Interviewer: The site on this target, subunit F of a bacterial V-type ATP synthase, features a methionine at the end of a helix. What surrounds it?

The target sequence is MSYNKLAAIGEWSTVFPLKTMGIDEYPVQEIDDIPKLLRNLALSKEFGIIFVQENLLEQIEEVIAEFADKDLPAIILIPSVSGSEKLGVSIIRNTMKKAAGRDIMAEEGE

The starting minibinder is MSRLDRFLINFVRQLRRARRGKGSRRERRRAIEAVARRSRAEFLRLARSGISKEDQARVLSRMVRALIRELARLARE

A model of the two together, with the target as the first chain:
């Protein structure tokens, strides 16, 4: 039916291990147009959650805004296995903390 | 402590034990992945007990982040 699947967009090192969780992987090395892919996945109504590696945020902000008022799918930022640029990550985390509420990001602050 | 909180704490503990376990880096990565597969099956059973889609998304996102974090730590050893 609908919204039964999980997807993840990101670097191979980050998304390939997520197969263990039953998540369909979309490595960026194989994607020509990341915003278009994300929009198509969201519009398909197949995915309840779409994980996106946080360093891609600037490319997909408009797509995230398009789905901000909808209950599904949930578009959720994830860190990378390889790490991410410290400055860009800091800015993104503050923005997402405000948008998603403090509980999601607060549990990551060891 | 809720059932979901206990599940997440146990999941993180199992991941850390697997990362710090015996064997090569490749063997420990496989152990981490086995924890993830086993825990996915357990999560699906919990989800069928009537957990809202919102709560399912929150738990899954924390599981995914924990898995990525432990793999990143292993890669840097």
């Amino acid at each position: 039916m609908s919204y039964n699947k999980l997807a993840a967009i990101g670097e191979w090192s980050t998304v390939f291990p997520l197969k263990t969780m039953g998540i369909d992987e979309y490595p960026v090395q194989e994607i020509d147009d990341i915003p278009k892919l994300l929009r198509n996945l969201a519009l398909s109504k197949e995915f309840g959650i779409i994980f996106v590696q946080e360093n891609l945020l600037e490319q997909i902000e408009e797509v995230i805004a398009e789905f901000a008022d909808k209950d599904l799918p949930a578009i959720i930022l994830i860190p990378s296995v390889s790490g991410s640029e410290k400055l860009g990550v800091s800015i993104i985390r503050n923005t997402m903390k405000k948008a998603a509420g403090r509980d999601i990001m607060a549990e990551e602050g060891e | 402590m809720s059932r979901l909180d206990r599940f997440l704490i146990n999941f993180v503990r199992q991941l850390r034990r697997a990362r710090r376990g015996k064997g090569s880096r490749r063997e420990r990565r496989r152990a981490i992945e086995a924890v993830a597969r086993r825990s996915r099956a357990e999560f699906l059973r919990l989800a069928r007990s009537g957990i809202s889609k919102e709560d399912q998304a929150r738990v899954l996102s924390r599981m995914v982040r924990a898995l990525i974090r432990e793999l990143a730590r292993l890669a840097r050893e």

Designer: That is the target's M21, beside a hydrophobic surface spanning its helix and neighboring strands. The binder's second helix meets target T20, M21 and G22, while its third runs from target I49 and L6 to the loop around V81. All structures here are computed, and each binding change is a model's estimate, not a measurement.

Interviewer: What does the first round, R26E, do?

Designer: Predicted binding is stronger, and this becomes the template, the design that further substitutions are made on and compared with. Neither side chain at this second-helix position keeps a target contact. Reversing the charge may ease repulsion in an arginine-rich stretch, but the contacts offer no explanation.

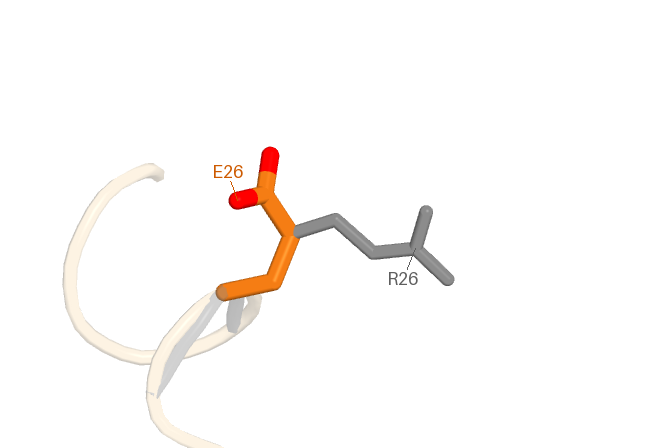
R26E, with no target residue near enough to draw; close-ups show old side chains in gray, new ones in orange and target residues in blue. The close-ups each come from a single predicted structure, whose polar contacts are dashed; the text follows the consensus of the predictions, so the two can differ.

Interviewer: And E33L, further along that helix?

Designer: Predicted binding is about the same, so the template stays. The glutamate rests against target T20, and leucine reaches P17 as well, without apparent benefit.

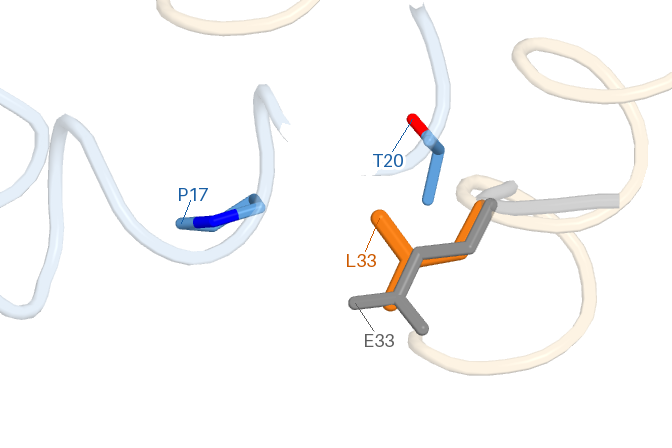
E33L with target P17 and T20.

Interviewer: What about R73A in the third helix?

Designer: It leaves predicted binding essentially unchanged and is not kept. Neither residue holds on to the target, though the binder moves and its S61 loses a contact the template makes with target F51.

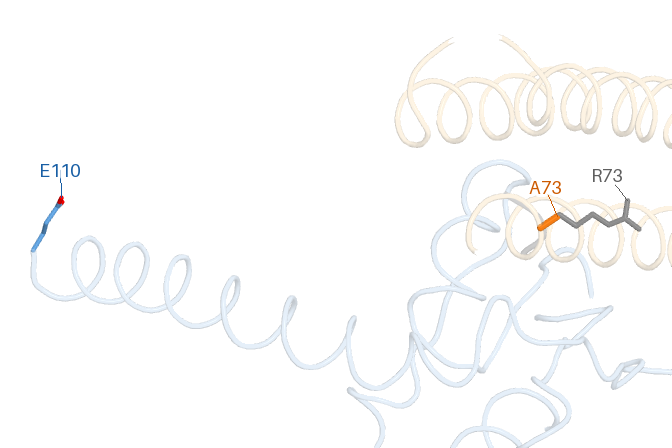
R73A with target E110.

Interviewer: How do E33K, A36Q, R65A and R69I fare together?

Designer: Predicted binding is far weaker, so they are dropped. The model cannot place this binder reliably. In the template, binder E33 meets target T20, A36 grazes T20 and M21, R65 hydrogen-bonds to the backbone of L77, and R69 has no lasting partner. Losing that bond could matter, but no single substitution can be blamed.

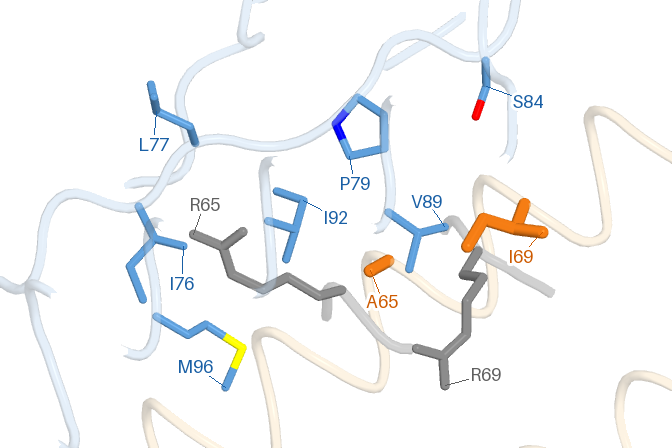
R65A and R69I with target residues including I76, L77 and P79.

Interviewer: What happens with R62Y?

Designer: There is no real change in predicted binding, and the template stands. This third-helix arginine has no stable partner in the template. Tyrosine lies against E108 in the target's tail, while binder S61 lets go of F51.

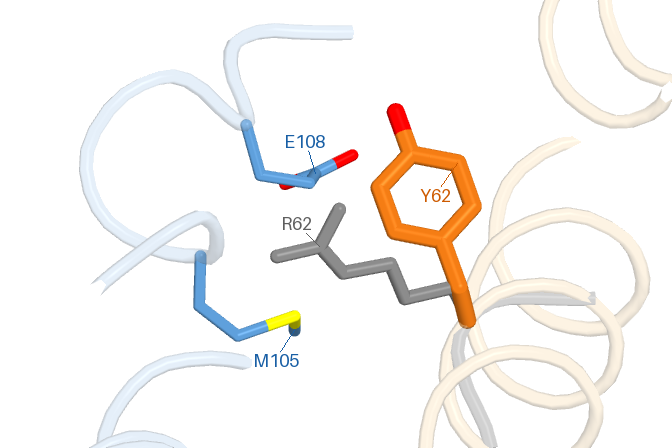
R62Y with target M105 and E108.

Interviewer: And A72E?

Designer: Predicted binding becomes much weaker, so alanine stays. It sits against target V81, which glutamate only brushes. The binder shifts, with its L60 gaining target I49 but S61 losing F51 and I68 losing S80. A longer, charged side chain probably fits poorly beside that nonpolar valine.

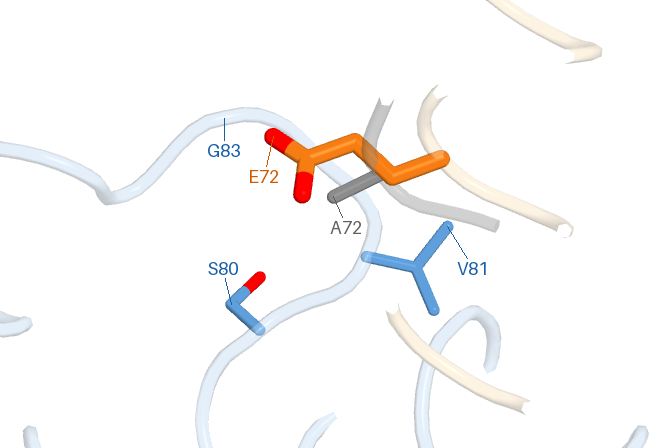
A72E with target S80, V81 and G83.

Interviewer: What does R40A do in the second helix?

Designer: It makes predicted binding far weaker and is discarded. Arginine lies along target M21 and G22 and hydrogen-bonds to the M21 backbone, whereas alanine only keeps contact with M21. The binder resettles, adding hydrophobic contacts with M21 and I49 but losing E33's contact with T20. Backbone carbonyls at a helix end welcome a positive hydrogen-bond donor, which may be why arginine suits this spot.

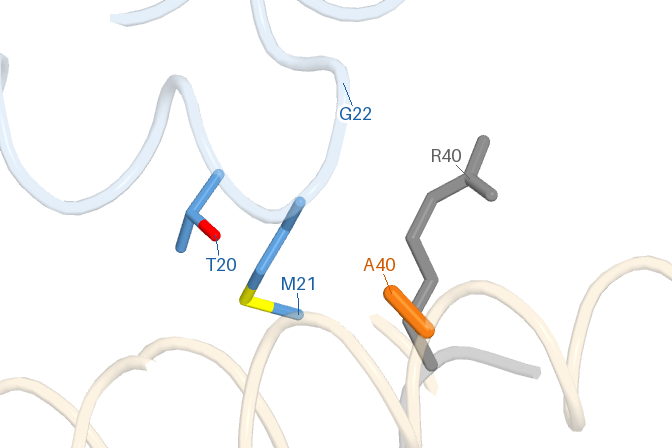
R40A with target T20, M21 and G22.

Interviewer: How about E33Q, R37T, R62A and R65H at once?

Designer: Weaker predicted binding follows, and none is kept. Binder residues 33 and 37 now only skim target T20. Histidine retains the L77 backbone bond and adds contacts including I78, P79 and I92, while A62 meets T95 in a shifted pose. The looser hold on T20 may outweigh those gains, though the substitutions cannot be separated.

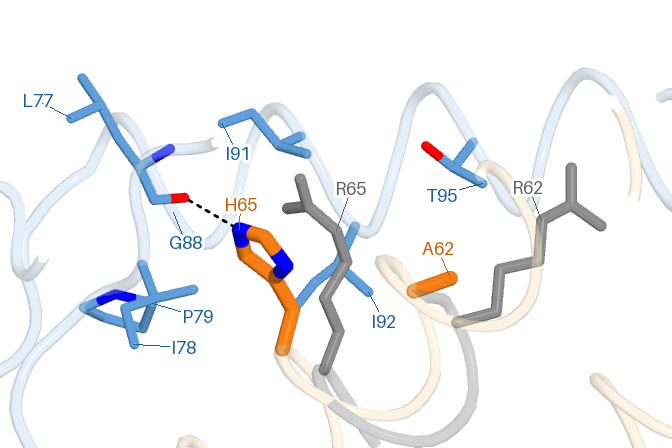
R65H and R62A with target residues including L77, P79, I92 and T95.

Interviewer: What comes of L67F?

Designer: Predicted binding holds level, so leucine remains. From the third helix it lightly touches target P17, L18, T20 and M21. Phenylalanine presses more closely on P17, L18 and M21, and binder A36 and V64 also meet M21, but S61 loses F51. The ring seems to be tolerated without adding much.

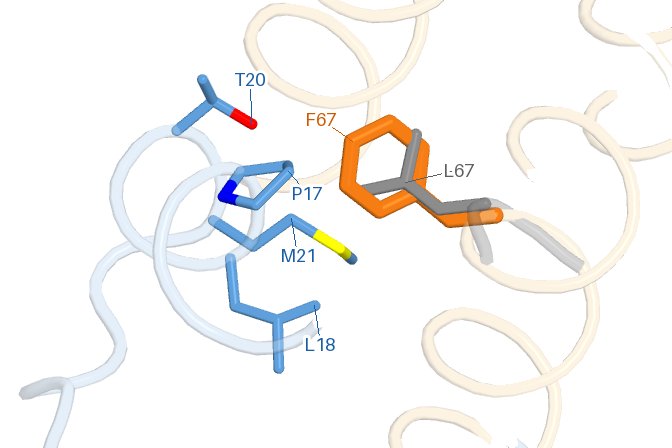
L67F with target P17, L18, T20 and M21.

Interviewer: And its neighbor, with I68W?

Designer: Predicted binding is much weaker, and the substitution is set aside. Isoleucine nestles among target T14, L18 and the stretch from I78 to V81. With tryptophan no dependable arrangement emerges, likely because the ring is too large for that hollow.

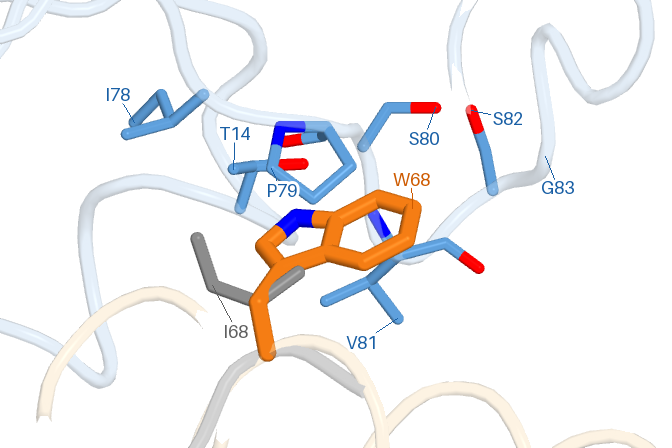
I68W overlaid on the template pose, with target residues including T14, I78 and V81.

Interviewer: What about combining R40Y, L60Y, L67V and R76Y?

Designer: The set gives far weaker predicted binding and is dropped. Its placement is too uncertain to read contacts from. It replaces the arginine bonded to target M21, the leucines near L6 and M21, and an arginine that forms a salt bridge with target E85. Losing R40 could be enough, but the others may contribute.

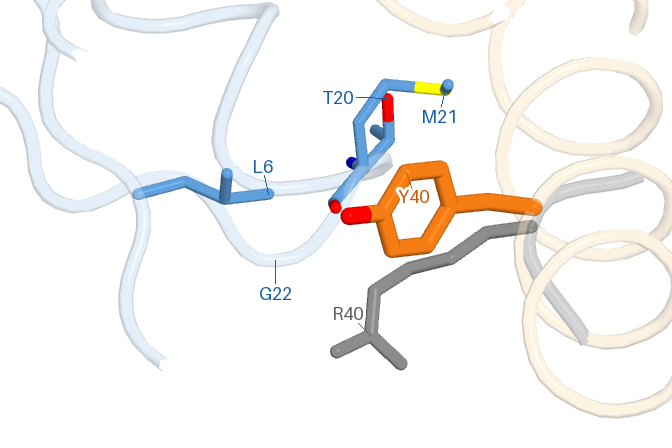
R40Y overlaid on the template pose, with target L6, T20, M21 and G22.

Interviewer: How does L67I compare with the template?

Designer: Predicted binding is weaker, so it is not adopted. Isoleucine leans on target M21 alone, where leucine grazes P17, L18 and T20 too. The binder moves, its A36 gaining M21 and S61 losing F51. Since phenylalanine is tolerated, branching next to the backbone seems a likelier problem than size.

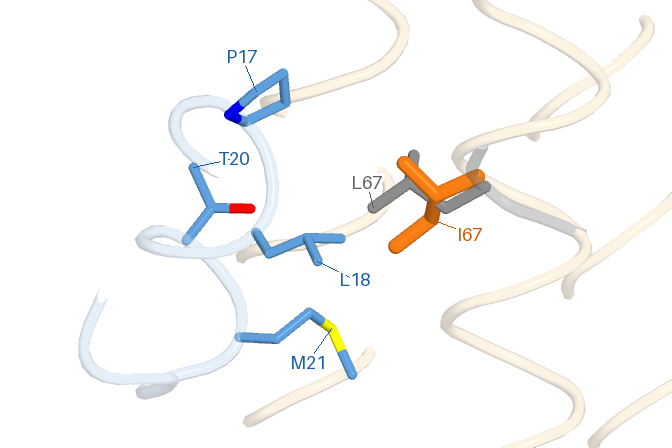
L67I with target P17, L18, T20 and M21.

Interviewer: And L60M?

Designer: Little changes in predicted binding, and the template is retained. Leucine contacts target L6, while flexible methionine also reaches M21 and I49. Binder R65 pairs with E108 and L67 closes on M21, while S61 loses F51. Either hydrophobic side chain appears to serve.

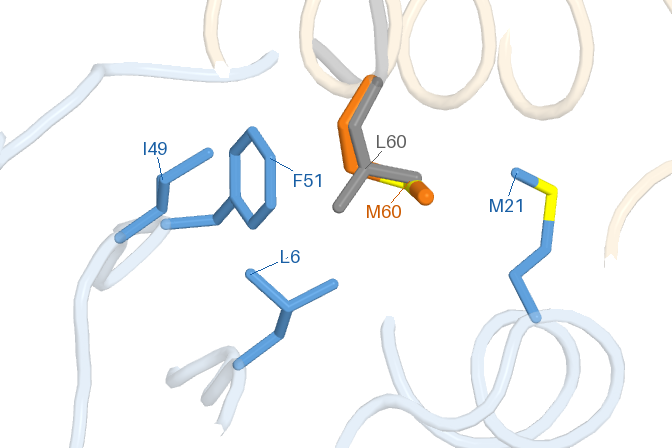
L60M with target L6, M21, I49 and F51.

Interviewer: What does E33I give?

Designer: Far weaker predicted binding, so it is rejected. Isoleucine touches target T20 just as glutamate does, and the binder shifts, bringing its A36 and L67 against M21. Those contacts don't account for the drop. Leucine is tolerated here, so branching near the backbone may again be awkward.

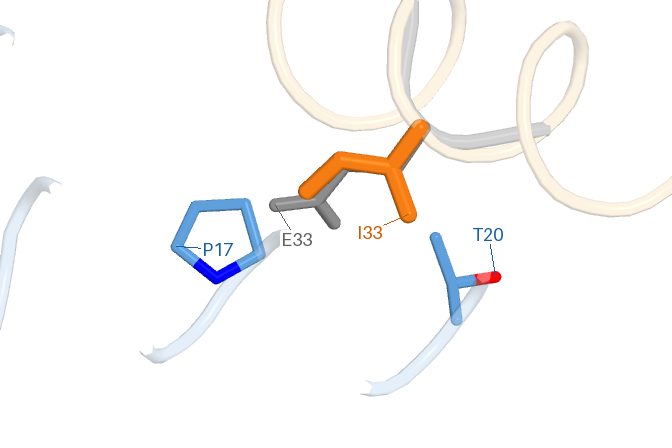
E33I with target P17 and T20.

Interviewer: How about A57Q, early in the third helix?

Designer: Predicted binding turns weaker, and the template keeps alanine. That residue touches target I49, while glutamine extends to I76 as well and the binder repositions. A polar amide is probably a poor match for those isoleucines.

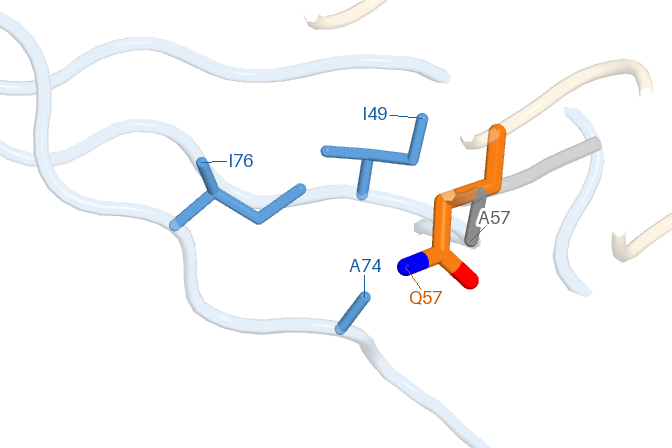
A57Q with target I49, A74 and I76.

Interviewer: And R40V?

Designer: Predicted binding is far weaker, so arginine stays. The model finds no convincing way to seat this binder. Like alanine, valine is short and cannot offer a side-chain hydrogen bond to the target's M21 backbone, which supports the idea that this bond matters.

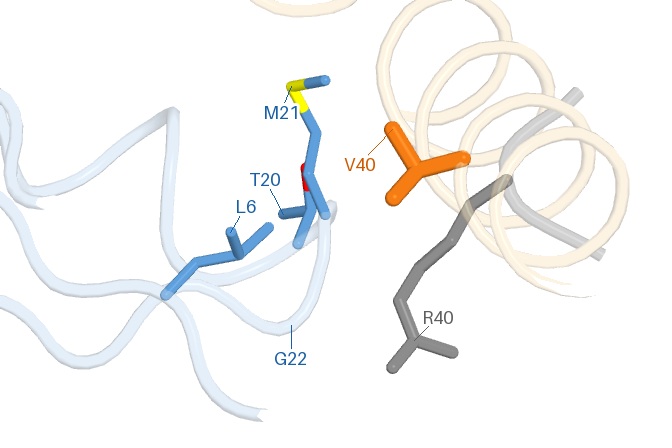
R40V with target L6, T20, M21 and G22.

Interviewer: What does S61T do?

Designer: It makes predicted binding stronger and joins the template. Both serine and threonine contact target F51 and I76 from the third helix, although the binder adjusts and its A57 eases away from I49. The added methyl group may fill this hydrophobic spot more snugly.

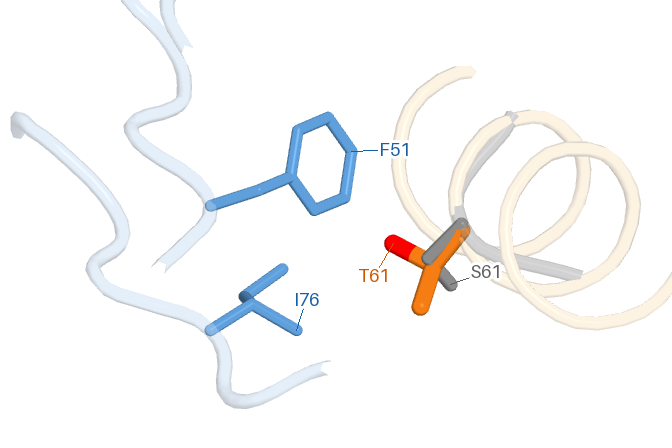
S61T with target F51 and I76.

Interviewer: What about E33L, A36S, A57I and R69Y together?

Designer: Predicted binding is stronger, and all four enter the template. Leucine adds target P17 to the T20 contact, serine hydrogen-bonds to T20 where alanine only grazed it, and isoleucine restores contact with I49. Tyrosine, like the arginine before it, has no lasting partner. As the binder shifts, F11 in its first helix meets M21. E33L alone made no difference earlier, and credit cannot be assigned within the group.

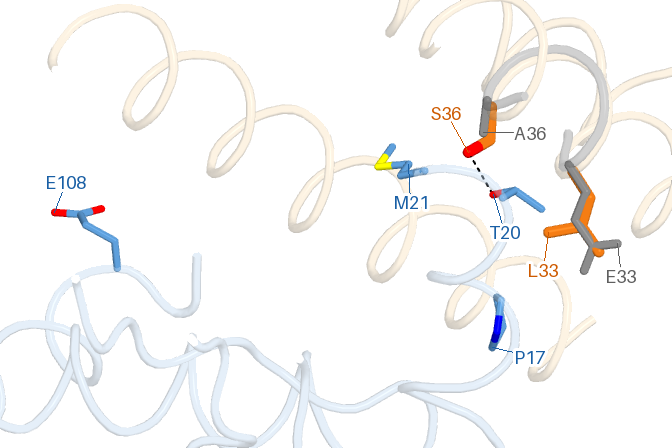
E33L and A36S with target P17, T20, M21 and E108.

Interviewer: And R25K?

Designer: Predicted binding is about the same, so the template is unchanged. This second-helix position keeps its positive charge and has no steady hold on the target either way.

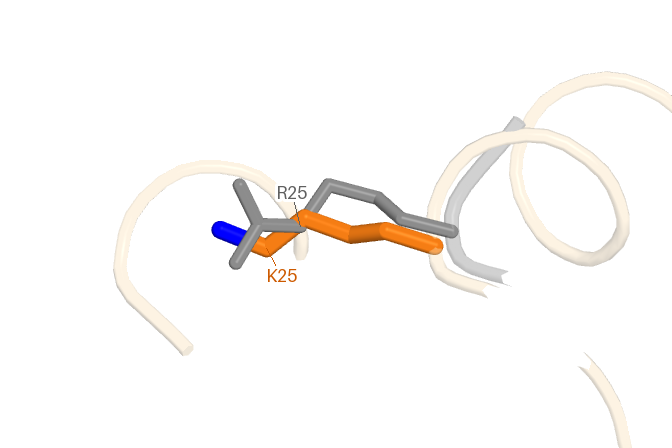
R25K, with no target residue near enough to draw.

Interviewer: Which design comes out best overall?

Designer: The one carrying R26E, E33L, A36S, A57I, S61T and R69Y. Its predicted binding is far stronger than the starting design's, and the model is confident about its interface.

Its sequence is MSRLDRFLINFVRQLRRARRGKGSREERRRAILAVSRRSRAEFLRLARSGISKEDQIRVLTRMVRALIYELARLARE

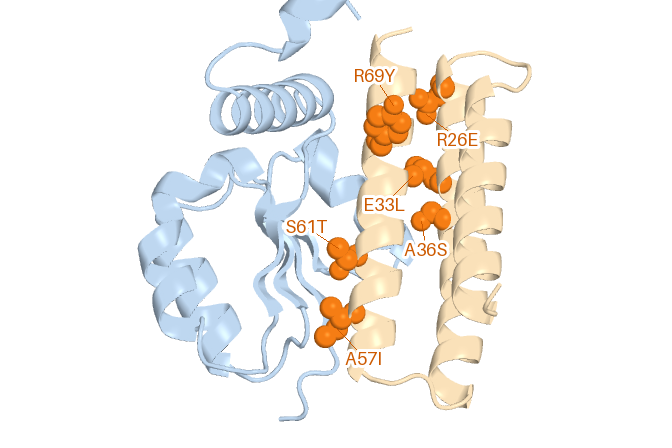
The final complex, with the target in pale blue, the binder in pale orange and side chains that differ from the start as orange spheres.

Interviewer: So what does this target want from a binder?

Designer: The predictions favor a hydrophobic third-helix face fitted closely to the target. That means isoleucine at binder position 68 in the hollow by target T14 and I78, small alanine at 72 against V81, and threonine at 61 over F51 and I76. Leucine or methionine suits 60, and leucine or phenylalanine suits 67. In the best design, binder I57 covers target I49, V64 meets L18 and F51, L71 meets P17 and V81, and F11 and M63 flank M21.

Among polar residues, the predictions most clearly favor arginine at binder position 40, bonded to the target's M21 backbone. The best design also has S36 bonded to T20, L33 and R37 against that same threonine, and R65 bonded to the L77 backbone, though their individual worth is less certain. Away from the interface, glutamate is preferred to arginine at 26.

The predictions argue against shortening R40, a bulky ring at 68, glutamate at 72, glutamine at 57 and isoleucine at 33 or 67. Extra contacts alone often leave predicted binding no stronger, so each side chain needs the shape and polarity that suit its patch of the target.